Editing a nanobody against the ribonuclease VapC

The starting design was a nanobody set against a mostly helical face of VapC, a bacterial ribonuclease. Every structure and binding effect described here was predicted by computation, with no experimental measurement.

Target sequence: MNKRILVDTSIWVEYFNRPESEYAQRLAEFLEMEAVCVTGIILAELLQGAKTDAEFELLRKNLKVLPLLKESEKTWEKVGKLSFELQRKGTVIPLTDCLIAVLAQENNCQVFTLHNHFTHVPQLEII

Starting nanobody: QVQLQESGGGLVQPGGSLRLSCAASGTDVSLFRMGWYRQAPGKERELVASIVLGSNTKYAESVEGRFTISRDNVKNTLYLQMNSLKPEDTAMYYCRDYFRGSWGQGTQVTVSS

Modelled complex:
Amino acid sequence: MNKRILVDTSIWVEYFNRPESEYAQRLAEFLEMEAVCVTGIILAELLQGAKTDAEFELLRKNLKVLPLLKESEKTWEKVGKLSFELQRKGTVIPLTDCLIAVLAQENNCQVFTLHNHFTHVPQLEII
Amino acid sequence: QVQLQESGGGLVQPGGSLRLSCAASGTDVSLFRMGWYRQAPGKERELVASIVLGSNTKYAESVEGRFTISRDNVKNTLYLQMNSLKPEDTAMYYCRDYFRGSWGQGTQVTVSS
């Protein structure tokens, strides 16, 4: 049983800019396994970083072949709740990262990221 | 089914040039990373060049400055332009689609006087 892997922007940047890195090589393996998914916010973050129209279109084409995890109204409520509960414990995580975490939880995904702050999210598998 | 068909190999004198082609079907050469590998007799396959997006290229040190990887998204074809060829470039050359992990059948390049 193969779990899907939600890859955040930090890893995608490694993949494009440092192909020799361990992180880029691991992402390449996950892509070959057809295990990788994306979210709307990750798509937007990557697209806004494109430097030319040609780069934008290639990036858009590449990301469109991956499964997109969609938010529901319940997703947004869970994001608000997660952020609220973490703040009460003294942890502030960007709202967009809370969204990524909730979408990973809803879809039983592992999260592949360079950011340590995801470790504060309960019941989240980080790789 | 992904199919990768290499062509353009042959016998060439030292200092010569060849252009290898890899025609793809069942995959899109613009998706993620594509690459060229080579394997000399009795040796392991080694990376020669790879490309992701339009301009993110990587080359083996032994070929940098002499070889150029490119792709034609309309023809769905990956290319390797090989200039200033040396006898040590003699090998079977393979195209790889990293997105699906597929390999072509190979095309032989032989550089000898």
């Amino acid at each position: 049983m193969n779990k899907r892997i939600l890859v955040d922007t930090s890893i995608w940047v490694e993949y494009f800019n440092r192909p020799e890195s361990e992180y880029a090589q691991r992402l390449a393996e996950f892509l070959e396994m057809e295990a990788v998914c994306v979210t709307g916010i990750i798509l937007a973050e990557l697209l806004q970083g494109a430097k030319t129209d040609a780069e934008f279109e290639l990036l858009r084409k590449n990301l469109k072949v991956l499964p997109l995890l969609k938010e529901s109204e319940k997703t947004w409520e869970k994001v608000g709740k997660l952020s609220f509960e973490l703040q009460r414990k003294g942890t502030v995580i960007p709202l967009t990262d809370c969204l990524i975490a909730v979408l990973a939880q809803e879809n039983n995904c592992q999260v592949f990221t360079l950011h340590n702050h995801f470790t504060h999210v309960p019941q989240l598998e980080i790789i | 089914q992904v199919q990768l068909q290499e062509s353009g190999g042959g016998l060439v004198q030292p200092g010569g040039s060849l252009r290898l082609s890899c025609a793809a079907s069942g995959t899109d050469v613009s998706l993620f990373r594509m690459g060229w590998y080579r394997q000399a007799p009795g040796k392991e396959r080694e990376l020669v060049a790879s490309i992701v997006l339009g301009s993110n290229t990587k080359y083996a040190e032994s070929v940098e400055g002499r070889f150029t990887i490119s792709r034609d998204n309309v023809k769905n074809t990956l290319y390797l332009q090989m200039n200033s060829l040396k006898p040590e470039d003699t090998a079977m050359y393979y195209c790889r689609d990293y997105f699906r992990g597929s390999w072509g059948q190979g095309t032989q390049v032989t550089v000898s006087s």

Positions are numbered sequentially along each chain, without an antibody numbering scheme. In the nanobody's CDR1 loop, F32 lay against the target's W12, Y15, L31, N62 and L66, with residues 28 to 33 around it. From CDR2, V52 and L53 covered the target's F16. From CDR3, R96 and R100 formed salt bridges with the target's E32 and E34. Each variant was built on the current lead and compared with it, and all edited positions belong to the nanobody.

The first edit was R to F at position 100, where arginine paired with the target's E34. The variant was predicted to bind more weakly. It could not be placed reliably on the target, and an uncharged ring probably made a poor partner for the glutamate.

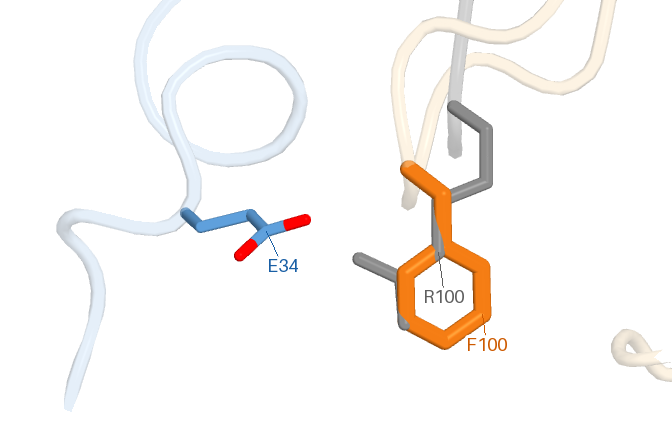
R to F at position 100 beside the target's E34, with the old side chain gray, the new one orange and target residues blue. In every panel, a dashed line is a polar contact in that particular model; the discussion ignores those that don't recur across predictions.

F to K at position 99 replaced a ring resting on the target's L31 and V65. Computed binding went down. The variant's position was uncertain, but a charged amine would plausibly be unwelcome against these nonpolar side chains.

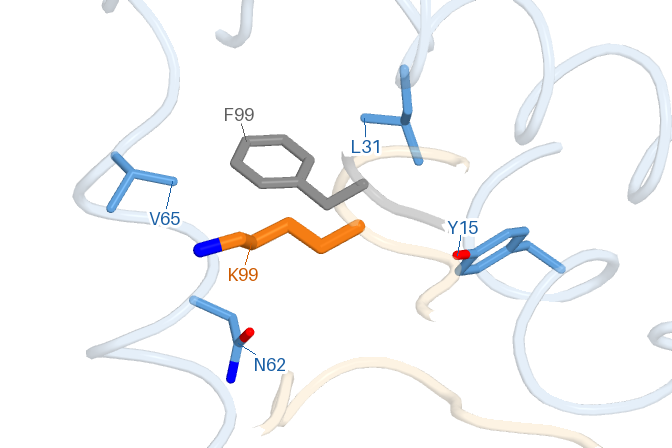
F to K at position 99, with the target's Y15, L31, N62 and V65.

R to H at position 100 again altered the partner of the target's E34. This was expected to hurt, and no dependable binding geometry emerged. Histidine is shorter and mostly neutral, so, like phenylalanine, it probably could not sustain the salt bridge.

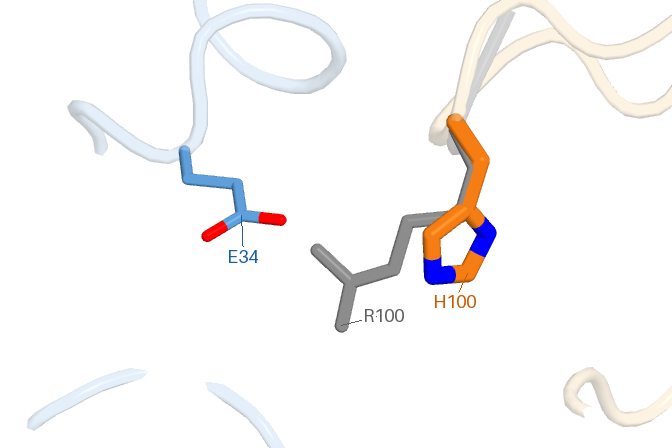
R to H at position 100, overlaid on the earlier design's pose, with the target's E34.

K to E at position 58 reversed the charge of a CDR2 residue with no consistent target contact. Weaker binding was predicted. With no reliable placement, contacts could not explain this, though repulsion from the target's nearby E20 was possible.

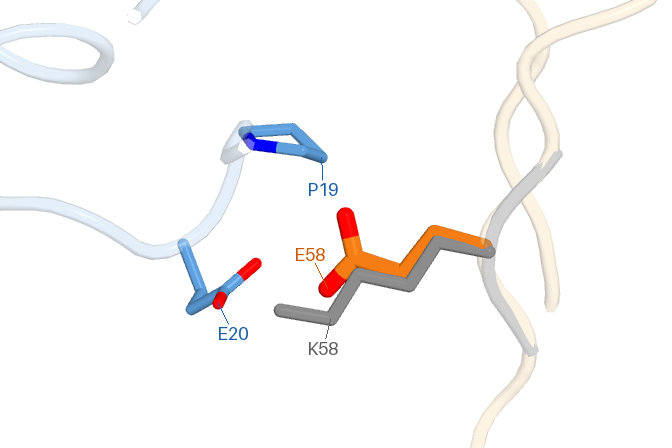
K to E at position 58, overlaid on the earlier design's pose, with the target's P19 and E20.

D to S at position 28 changed the aspartate paired with the target's K61. Computed binding fell, and the arrangement of the complex was unclear. Serine can form hydrogen bonds but carries no charge, which suggested that the ionic attraction mattered.

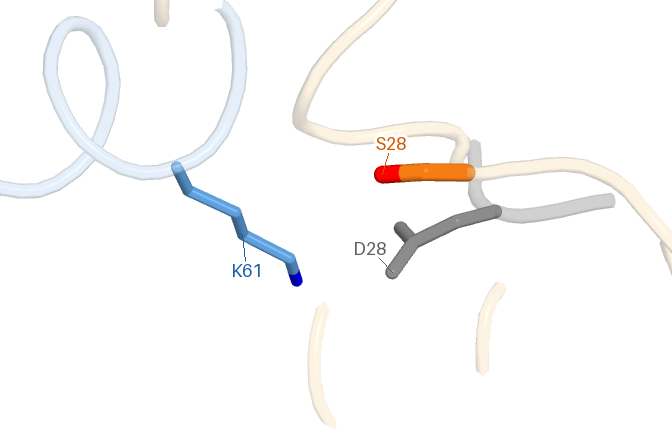
D to S at position 28, overlaid on the earlier design's pose, with the target's K61.

One variant combined L to I at position 31 with L to N at position 53. The first leucine touched the target's K61, N62 and V65, and the second its F16, L58 and L59. The pair was expected to hurt and gave no settled placement. Altered branching at 31, a polar amide in the greasy patch at 53, or both could have been responsible.

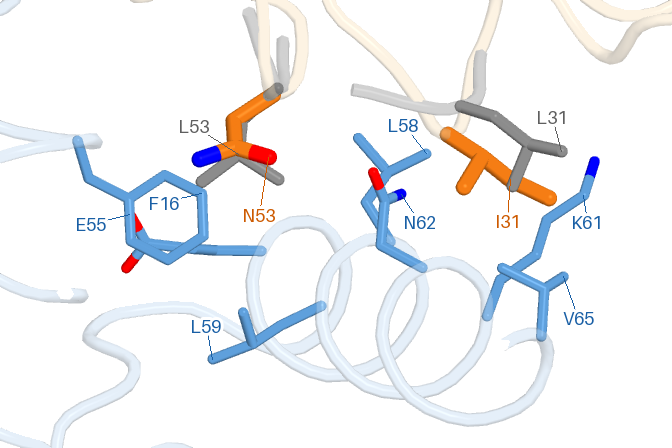
L to I at position 31 and L to N at 53, overlaid on the earlier design's pose, with the target's F16, L58, L59, K61, N62 and V65.

S to K at position 30 replaced a serine that hydrogen-bonded to the target's K61 and, through its backbone, to N62. The variant was predicted to bind more weakly. Its contacts were unresolved, but a long, positive side chain probably sat badly beside the target's lysine.

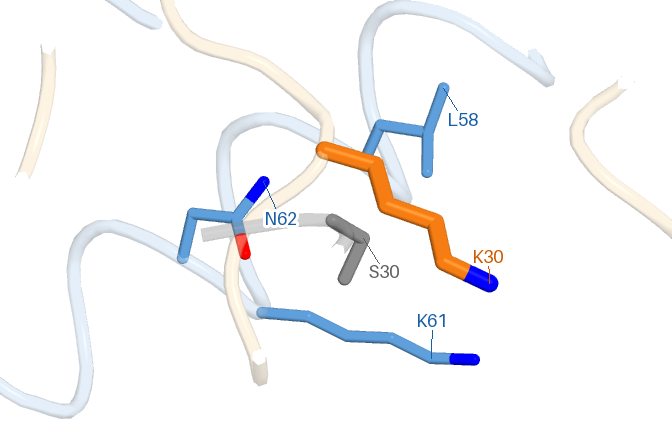
S to K at position 30, with the target's L58, K61 and N62.

S to G at position 30 came with L to I at position 31, changing both residues lying along the target's K61 and N62. Computed binding went down, with no trustworthy model of the complex. Glycine lacks the hydroxyl and isoleucine branches closer to the backbone, but their effects could not be separated.

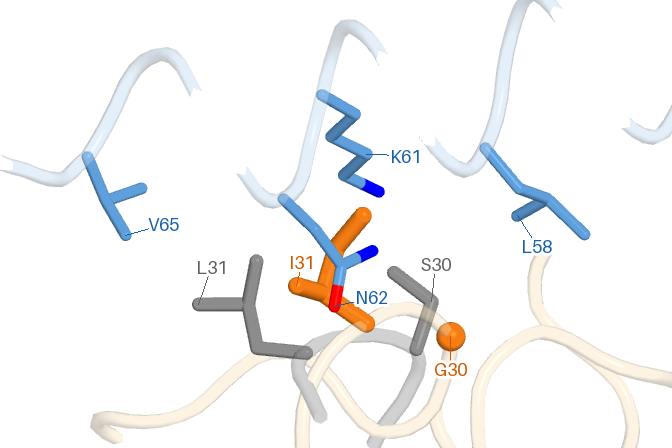
S to G at position 30 and L to I at 31, overlaid on the earlier design's pose, with the target's L58, K61, N62 and V65.

R to E at position 33 swapped out an arginine lying against the target's P19. The edit was expected to hurt, and the binding geometry was uncertain. Glutamate is shorter and oppositely charged, and either difference may have counted.

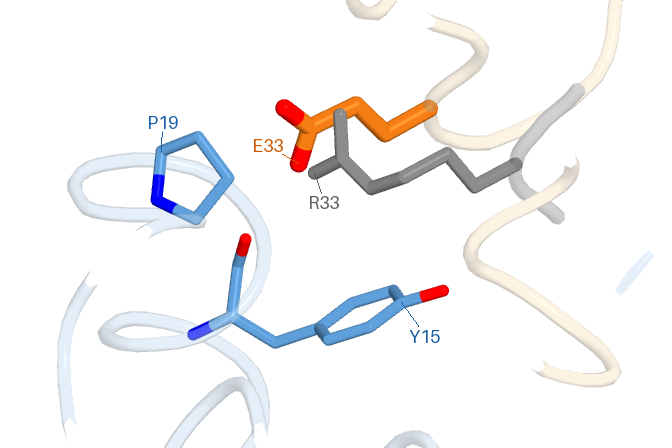
R to E at position 33, with the target's Y15 and P19.

K to Y at position 58 revisited the lysine that lacked a regular partner. The variant was predicted to bind more tightly and became the current lead. The tyrosine lay against the target's P19 and E20. Elsewhere, the nanobody's R33 gained a backbone hydrogen bond with the target's Y15, and its N56 a hydrogen bond to N17, while its F99 lost touch with V65. Aromatic rings stack well on proline, which may explain why tyrosine suited a spot where glutamate had not.

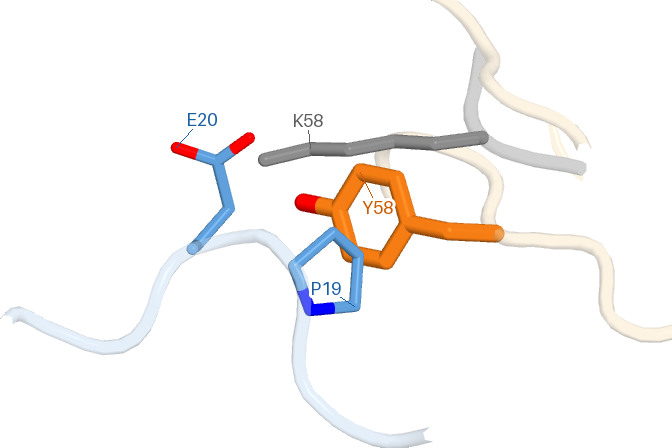
K to Y at position 58, with the target's P19 and E20.

R to G at position 33 removed a side chain from a residue that now touched the target's P19 and hydrogen-bonded to the backbone of Y15 and F16. Computed binding dropped sharply, and the variant could not be positioned with confidence. Like glutamate, glycine probably failed to replace arginine's reach and hydrogen-bond donors.

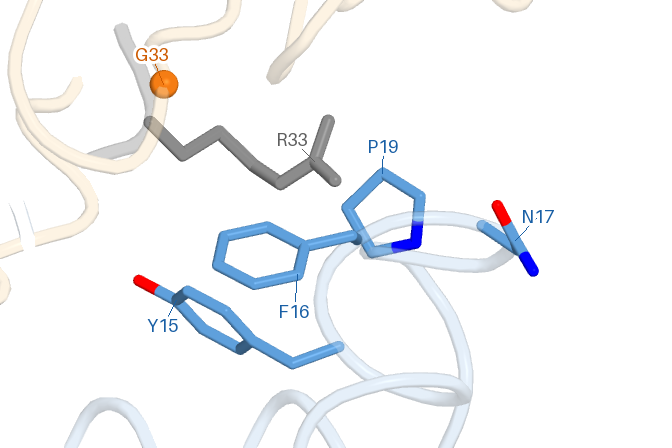
R to G at position 33, with the target's Y15, F16, N17 and P19.

L to T at position 31 changed the leucine spanning the target's K61, N62 and V65. Much weaker binding was predicted, without a clear placement. Smaller and more polar, threonine likely covered this stretch of helix poorly. It also shares the early branching of isoleucine, present in both previous variants here.

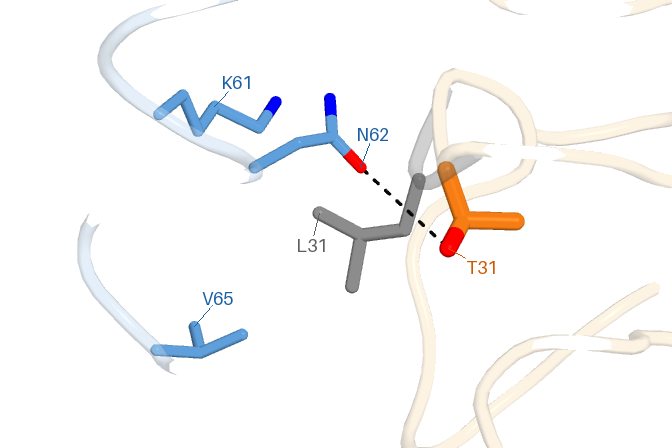
L to T at position 31, with the target's K61, N62 and V65.

S to H at position 30 was paired with G to H at position 101. The serine bonded to the target's K61 and N62, while the glycine only grazed E32. Together the edits were expected to hurt greatly, and the contacts could not be established. Either added ring might have crowded the interface.

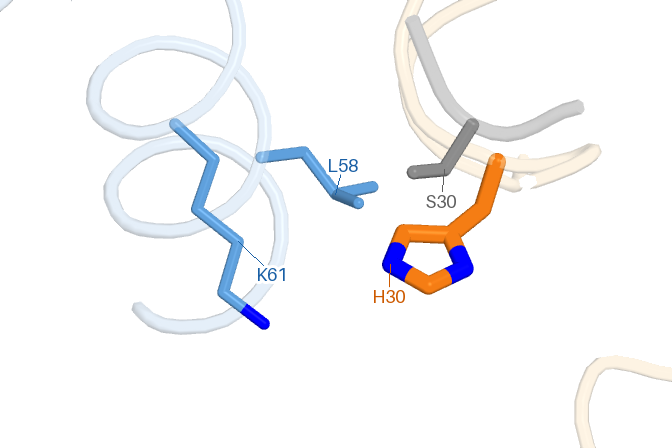
S to H at position 30, with the target's L58 and K61.

Y to G at position 98 removed a CDR3 ring that only brushed the target's Y15, A28 and E32. Computed binding went up substantially, and this variant became the current lead. The glycine made only a faint contact with Y15, but the nanobody's R33 now packed against the target's Y15, its F99 regained V65, and its R100 added packing against E34. Losing a bulky, little-used side chain, or gaining backbone flexibility, probably let these residues settle closer.

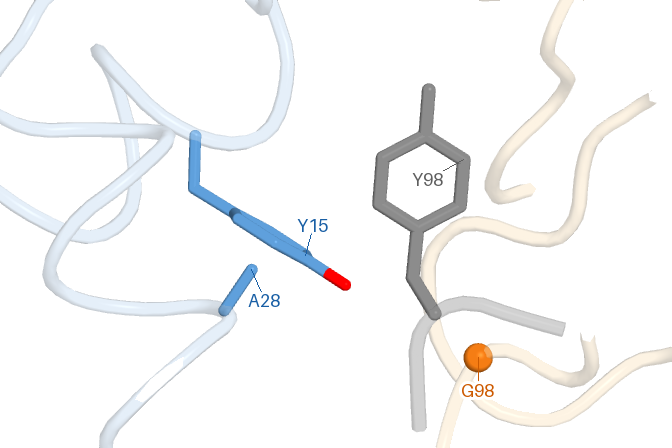
Y to G at position 98, with the target's Y15 and A28.

G to D at position 54 came with R to K at position 96. The glycine skimmed the target's L58, and the arginine paired with its E32. The variant was predicted to bind more tightly, and both edits entered the current lead. The aspartate rested against L58, while the lysine kept the salt bridge. The added packing may have helped, but neither edit was tested alone.

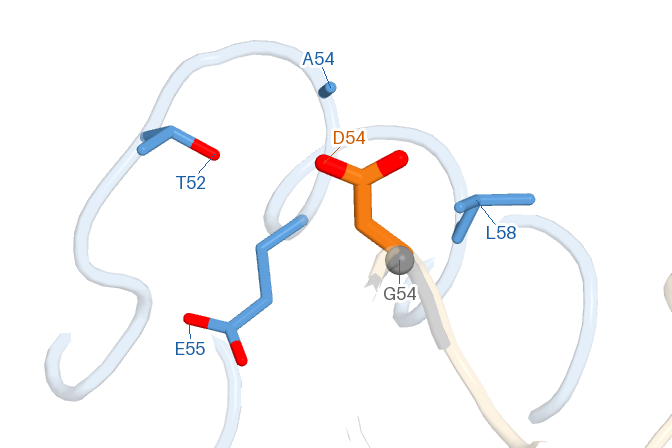
G to D at position 54, with the target's T52, A54, E55 and L58.

L to V at position 53 shortened the side chain set among the target's F16, L58 and L59. Computed binding went far down, leaving no reliable placement. Valine is still nonpolar, so the patch seemed to need leucine's length and shape too, consistent with the earlier asparagine variant.

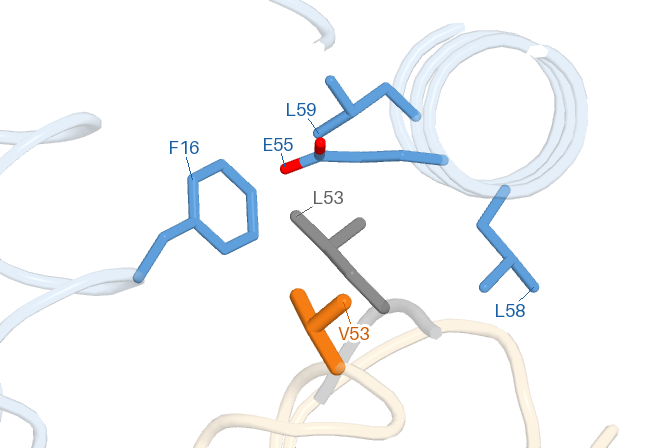
L to V at position 53, with the target's F16, E55, L58 and L59.

S to N at position 30 was combined with R to H at position 33. The serine bonded to the target's K61 and N62, and the arginine engaged Y15, F16 and P19. The variant was predicted to bind much more weakly. The asparagine kept the backbone bond to N62 and touched L58, but lost the bond to K61. The histidine kept Y15 but traded F16 and P19 for the target's A28, L31 and E32. The nanobody's D28 added packing on K61, while its N56 and Y58 lost N17 and P19. The new contacts apparently did not repay the loosened hold around P19, though neither edit could be blamed alone.

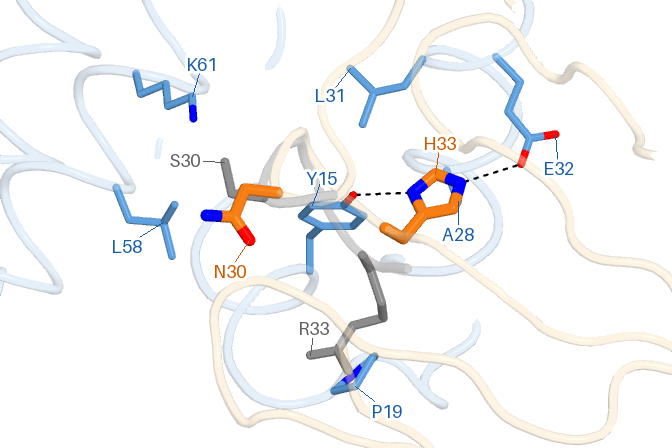
S to N at position 30 and R to H at 33, with the target's Y15, P19, A28, L31, E32, L58 and K61.

The best design overall carried D54, Y58, K96 and G98. It was predicted to bind much more tightly than the start, with a confidently modelled interface.

Final nanobody: QVQLQESGGGLVQPGGSLRLSCAASGTDVSLFRMGWYRQAPGKERELVASIVLDSNTYYAESVEGRFTISRDNVKNTLYLQMNSLKPEDTAMYYCKDGFRGSWGQGTQVTVSS

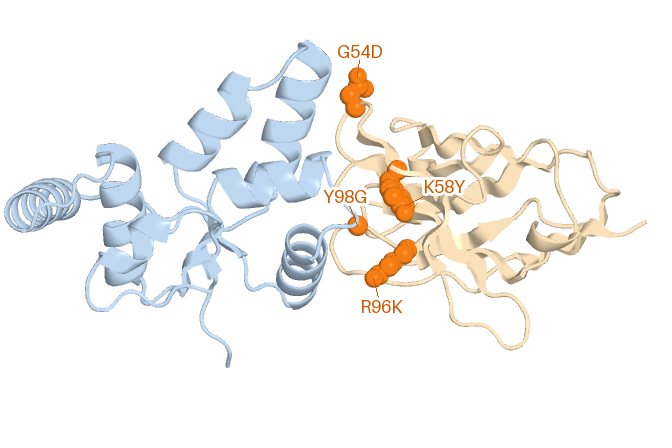
The whole final complex, with the target pale blue, the nanobody pale orange and the changed side chains as orange spheres.

Against this target, the predictions favor a close-fitting nonpolar core: leucines at nanobody positions 31 and 53, and phenylalanine at 99 against the target's V65. The nanobody's F32 and V52 also belong to that core, although neither was varied. Around it, they favor aspartate at 28 and serine at 30 facing the target's K61, arginine at 100 for E34, and a positive residue at 96 for E32. The target's stretch from Y15 to P19 appears best served by arginine at 33, asparagine at 56 (also never varied) and tyrosine at 58. Glycine is favored over tyrosine at 98, while aspartate at 54 has support only alongside lysine at 96. The predictions argue against shortening the core leucines, placing charge at 99, removing the tested salt bridges, enlarging position 30, replacing the arginine at 33, or putting an acid at 58.